The target is hydroxyacylglutathione hydrolase GloC from Candidatus Acetothermia bacterium.

Target sequence: MVFQVLETPGHTPGSVTFKSGGMLFTGDTLFAGSCGRTDFPGGDWRAMLASLKRLYELPGEFKVYPGHEWTTTLGDERRTNCFMRQALDEA

Starting nanobody, numbered sequentially along the chain: EVQLQASGGGLVQAGGSLRLSCAASRSISSLQHNGWYRQAPGKQRELVASIFISGKTYYPDSVKGRFAISRDNAENTVYLQMNSLKPEDTAVYYCNTIGRRMRRFWGQGTQVTVSS

The two are predicted to dock like this:
Amino acid sequence: MVFQVLETPGHTPGSVTFKSGGMLFTGDTLFAGSCGRTDFPGGDWRAMLASLKRLYELPGEFKVYPGHEWTTTLGDERRTNCFMRQALDEA
Amino acid sequence: EVQLQASGGGLVQAGGSLRLSCAASRSISSLQHNGWYRQAPGKQRELVASIFISGKTYYPDSVKGRFAISRDNAENTVYLQMNSLKPEDTAVYYCNTIGRRMRRFWGQGTQVTVSS
């Protein structure tokens, strides 16, 4: 199994997403229907939006495994996640 | 914890209007997002209106120009004004909030039925 590391800052400057096959391990960047908080030191909302846009633009479908809470799919999140839609509009 | 109570659904003729309300158990002024979703039988849930903490709004093309989301911070209530309703707007409508900690909270659904 090979993992690609995508830089997805926002929750922290060093936040990453691991991509392998049809899976994304999104840590504290993308959650089902939400995203990571950015109000701790080092958090950055504009960086979060840019990172969500990067995930939105990945080609294909992925099962999404957040750092905690429920799994989802990238297709579902593209369609319904308000912050991913905000990212397309503003990032 | 935010508790949400959605209301205002009902039966309306095509071309008519309805206003949905979503009353929150706490202040809504600091919430990152308030939204309305709908789900028709056999369909996936879809986002139909967003209002962000900044006051910016978002609507998908299917409802843009017909639906308007608003909030009343003094009443802790979010509204969805739905005008020029069509039979394809028939669905259960749900309100949703996302707080400062980025946790989602959902209200109970309210049925909207648009007859031709």

Every structure and every verdict on binding here is computed rather than measured.

## Trial 1: Positions 58 and 100

How does the nanobody fare with Y58K in CDR2 and R100K in CDR3?

It ranks far lower, with no reliable placement on the target. Its Tyr58 ring had packed against and hydrogen-bonded to target Arg85, while its Arg100 only grazed target Arg37 and Asp39. Lys58 may repel Arg85, though the two substitutions cannot be separated.

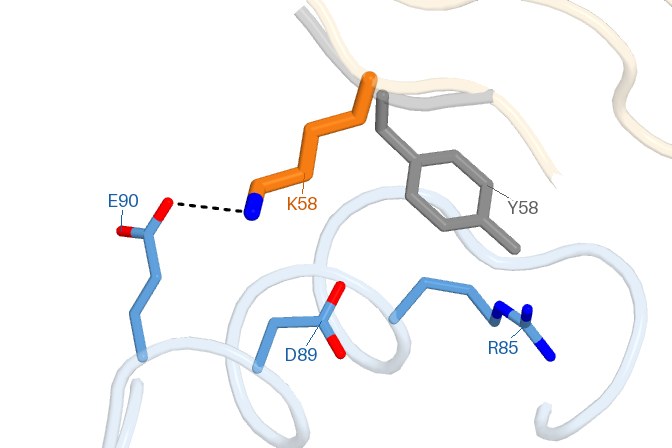
Y58K near target Arg85, Asp89 and Glu90, with the old side chain gray, the new one orange and target residues blue. Dashes in these pictures mark polar contacts in a single prediction; the discussion ignores those that don't recur across predictions.

## Trial 2: Positions 33 and 56

What do H33L in CDR1 and K56N in CDR2 do to the starting design?

The variant comes out far behind in the prediction, its pose uncertain. Binder His33 had rested against target Cys82 and Phe83, and binder Lys56 had paired with target Glu90. Neutral asparagine cannot keep that salt bridge, and leucine may fit poorly.

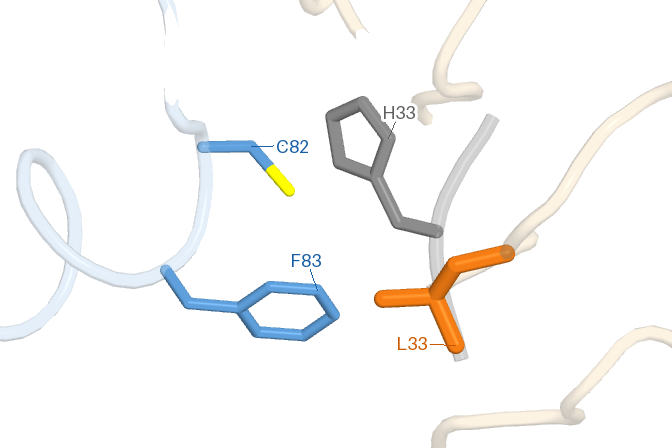
H33L beside target Cys82 and Phe83.

## Trial 3: Positions 52 and 102

What happens with F52S and M102N?

Binding becomes far less likely, by the model, and no dependable pose emerges. The binder's Phe52 had covered target Cys82, Phe83 and Gln86, and its Met102 had nestled among target Cys35, Arg37, Trp45 and Phe83. Smaller, polar side chains probably sacrifice this largely hydrophobic packing.

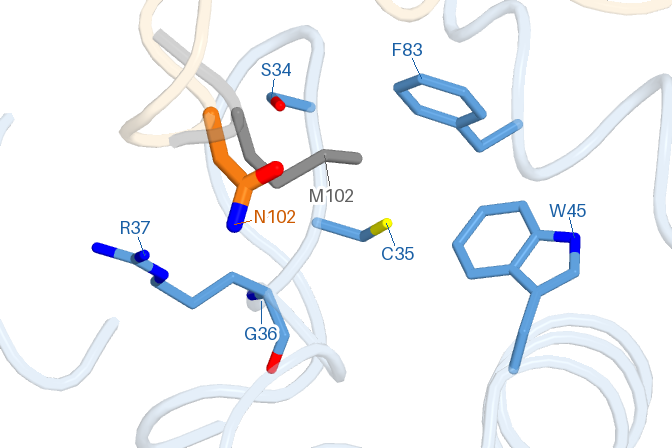
M102N, laid onto the earlier pose, with target Ser34, Cys35, Arg37, Trp45 and Phe83.

## Trial 4: Position 52

How does F52N fare alone?

It ranks far worse than the starting design and cannot be placed with confidence. This single substitution suggests that the binder depends on its aromatic ring against target Cys82, Phe83 and Gln86.

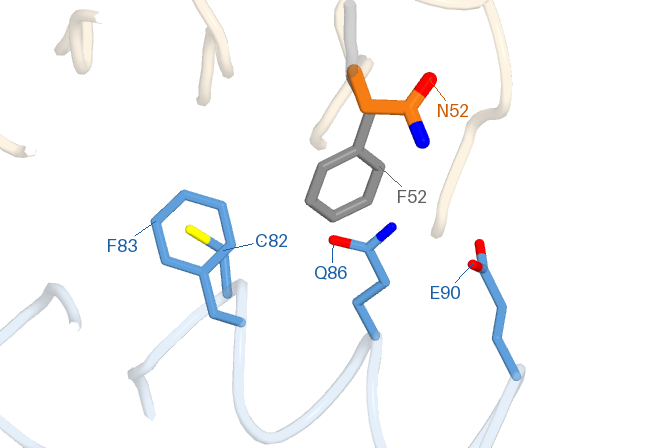
F52N, laid onto the earlier pose, with target Cys82, Phe83 and Gln86.

## Trial 5: Positions 33 and 56

What follows from H33W with K56H?

The pair ranks far lower, with no trustworthy pose, so the starting design stays. Tryptophan may crowd target Cys82 and Phe83, while mostly neutral histidine is a poor replacement for lysine opposite target Glu90.

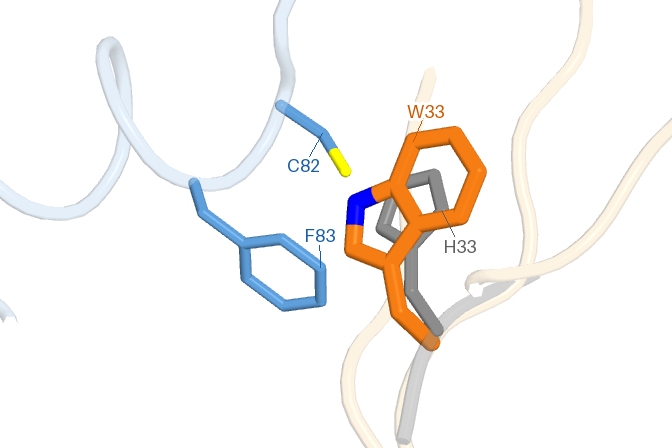
H33W, laid onto the earlier pose, beside target Cys82 and Phe83.

## Trial 6: Positions 33 and 58

Where do H33N and Y58D leave the design?

It ranks higher and becomes the best design so far. Binder Asp58 replaces tyrosine's packing and hydrogen bond with a salt bridge to target Arg85. Binder Asn33 touches target Cys82 but here misses Phe83. Elsewhere, the binder's Lys56 gains a salt bridge to target Asp89, and its Leu47 leaves Cys82. Better charge pairing plausibly explains the gain, though neither substitution is isolated.

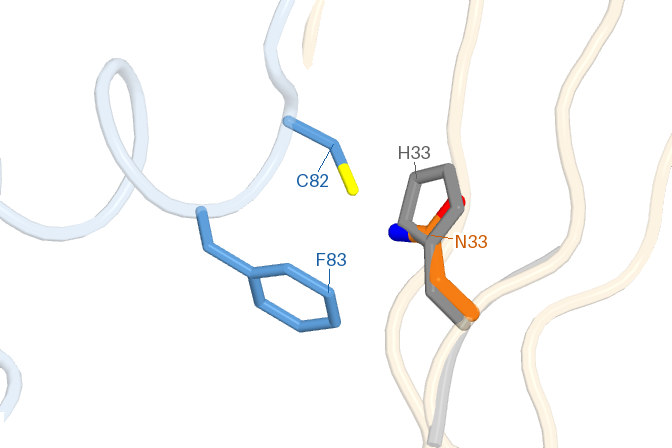
H33N beside target Cys82 and Phe83.

## Trial 7: Positions 58 and 59

What if this new design takes D58Y and Y59F?

It ranks lower. The restored tyrosine packs against target Arg85 without a salt bridge, and binder Lys56 loses target Asp89. Binder Tyr59 had only brushed Arg85, and Phe59 makes no lasting contact. This supports aspartate at 58, although Y59F may contribute.

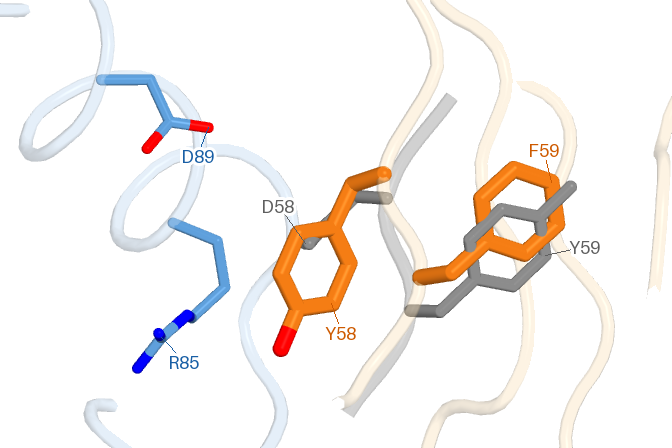
D58Y and Y59F near target Arg85 and Asp89.

## Trial 8: Positions 32 and 104

How do Q32R and R104I affect the best design so far?

The variant comes out ahead in the prediction, and both substitutions carry forward. Where binder Gln32 had skimmed target Phe83, the longer Arg32 lies against both Phe83 and Trp45. Binder Ile104 gives up arginine's hydrogen bond to the target's Ala32 backbone but packs along its loop at Ser34 as well as Gly33. Added packing at either site could be responsible.

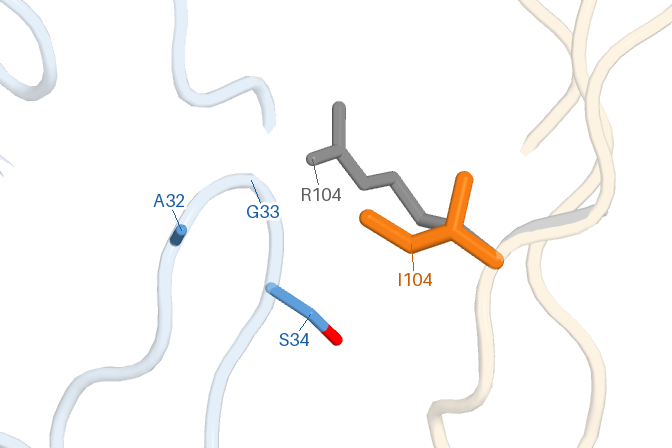
R104I beside target Ala32, Gly33 and Ser34.

## Trial 9: Position 56

What does K56R, which preserves the charge, do?

It ranks far worse. Lysine had bridged to both Asp89 and Glu90 on the target, whereas arginine packs and pairs only with Glu90. Binder Asp58 also now sits near the like-charged Asp89. Lysine's geometry seems better suited to balancing this cluster of acids.

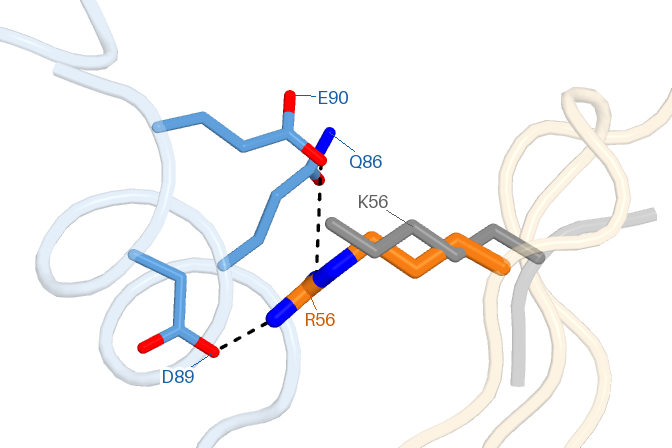
K56R near target Gln86, Asp89 and Glu90.

## Trial 10: Position 32

How does the design respond to R32S?

By the model, it is far less likely to bind, and its pose is unresolved. Serine is probably too short to reach target Trp45 and Phe83 as arginine did, suggesting that binder Arg32 now matters in its own right.

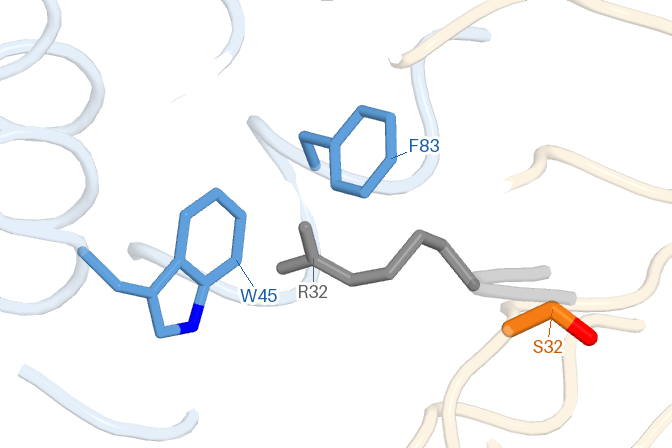
R32S near target Trp45 and Phe83.

## Trial 11: Positions 33 and 50

What comes of combining N33M and S50G?

The combination ranks lower. Binder Met33 touches target Cys82 and Phe83, as Asn33 does in the best design so far, and binder position 50 still only grazes Cys82. The binder's Leu47 and Asp58 gain packing, but its Arg32 loses Phe83, perhaps displaced by the longer methionine.

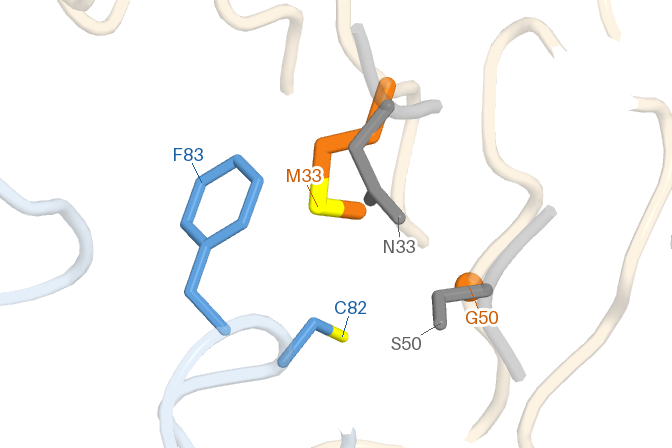
N33M and S50G beside target Cys82 and Phe83.

## Trial 12: Positions 32 and 104

What is the effect of R32P with I104D?

The design falls far behind in the prediction, without a convincing pose. Proline removes arginine's reach toward target Trp45 and Phe83 and may distort CDR1. Aspartate puts a charge where isoleucine lay against target Gly33 and Ser34. Either could be costly.

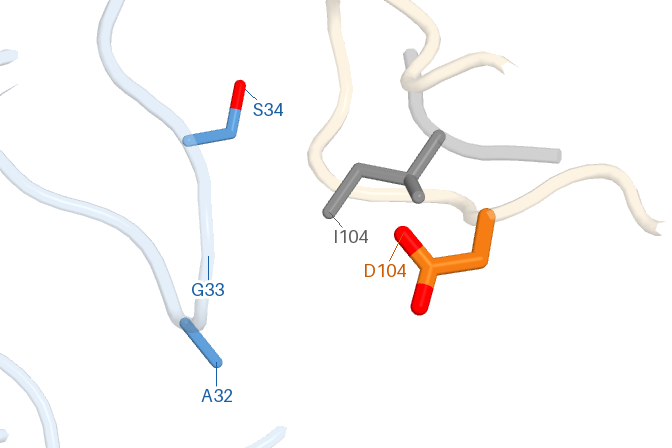
I104D beside target Ala32, Gly33 and Ser34.

## Trial 13: Positions 33 and 50

How do N33V and S50P fare together?

They rank far worse, leaving the binder's placement in doubt. Branched valine may fit target Cys82 and Phe83 less well than asparagine. Binder Ser50 had hardly touched Cys82, so any harm from proline more likely comes through the nanobody's own backbone.

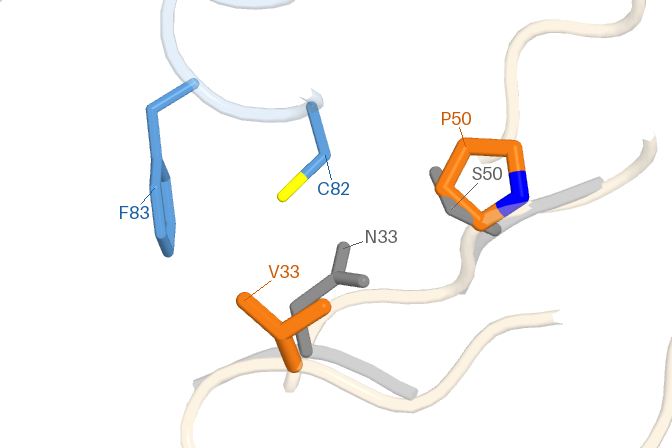
N33V and S50P, laid onto the earlier pose, near target Cys82 and Phe83.

## Trial 14: Position 31

What does L31M in CDR1 change?

The variant ranks better and becomes the best design so far. Neither leucine nor methionine touches the target consistently, and binder Tyr37 loses its hydrogen bond to the backbone of target Thr80. The contacts do not explain this gain.

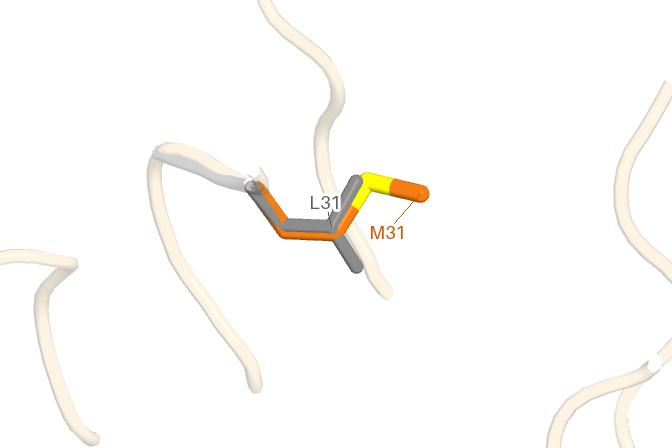
L31M, with no target residue close enough to draw.

## Trial 15: Position 58

What happens when D58E lengthens the acidic side chain?

The design ranks far lower. Binder Glu58 loses the salt bridge to target Arg85 and sits near the negative target Asp89. The binder's Asn33, Gln44 and Tyr59 also lose contacts with target Phe83, Asp76 and Arg85, respectively. One extra methylene appears to unsettle the wider fit.

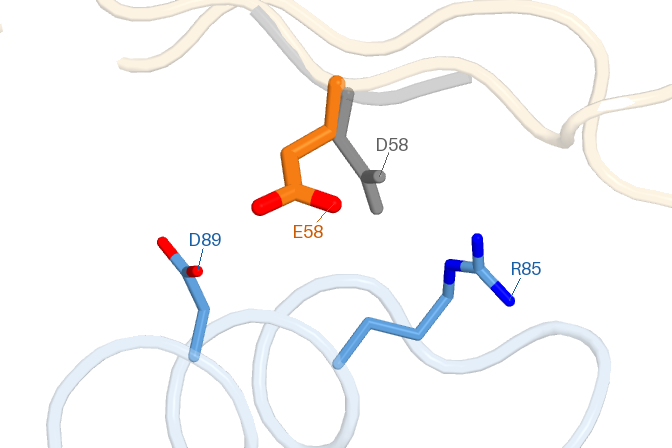
D58E near target Arg85 and Asp89.

## Trial 16: Positions 58 and 98

And if D58E comes with I98T?

This variant also ranks far worse than the best design so far. Binder Thr98 keeps isoleucine's contact with target Phe83 and adds a hydrogen bond to target Gln86. Here binder Glu58 does pair with target Arg85, so losing that bridge cannot explain both glutamate results. Instead, the binder's Gln44, Leu47 and Lys56 lose contacts with target Asp76, Arg85 and Glu90, respectively, again suggesting a disturbed fit.

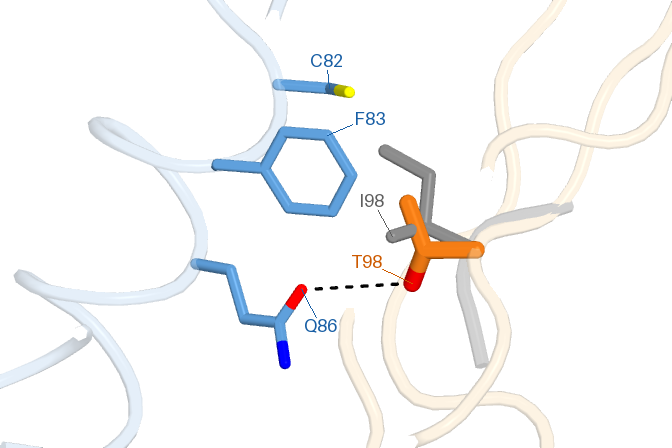
I98T, with the old binder laid onto the new pose, near target Cys82, Phe83 and Gln86.

## What the predictions favor

The overall best design carries L31M, Q32R, H33N, Y58D and R104I. It ranks far higher than the start, with a confidently predicted interface.

Final sequence: EVQLQASGGGLVQAGGSLRLSCAASRSISSMRNNGWYRQAPGKQRELVASIFISGKTDYPDSVKGRFAISRDNAENTVYLQMNSLKPEDTAVYYCNTIGRRMRIFWGQGTQVTVSS

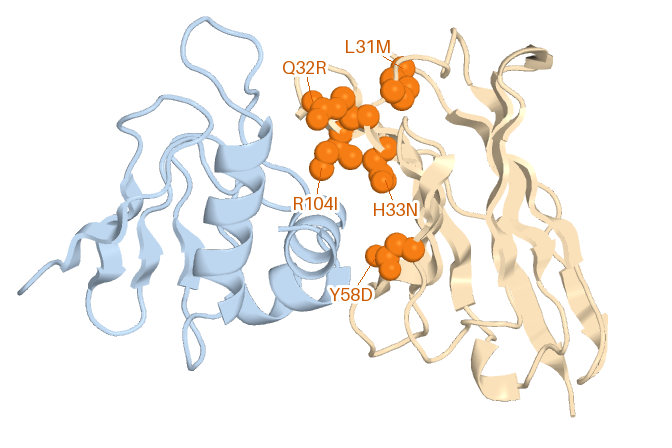
The final complex, with the target pale blue, the binder pale orange and side chains that differ from the start as orange spheres.

The predictions favor a binder that surrounds the target's helical Cys82 and Phe83, using an aromatic Phe52, a long Arg32, a compact Asn33 and hydrophobic Ile98 and Met102. The binder's Met102 and Ile104 also cover the target loop around Ser34. Single substitutions support Phe52 and Arg32, while the others were changed only in pairs. Met31 is favored for reasons that remain unclear.

They also favor charges of the right length and shape: binder Asp58 opposite target Arg85, and binder Lys56 reaching target Asp89 and Glu90. They argue against small polar residues at binder positions 32 and 52, against even the conservative K56R and D58E, and, more tentatively, against proline at 32 or 50 and an acid at 104.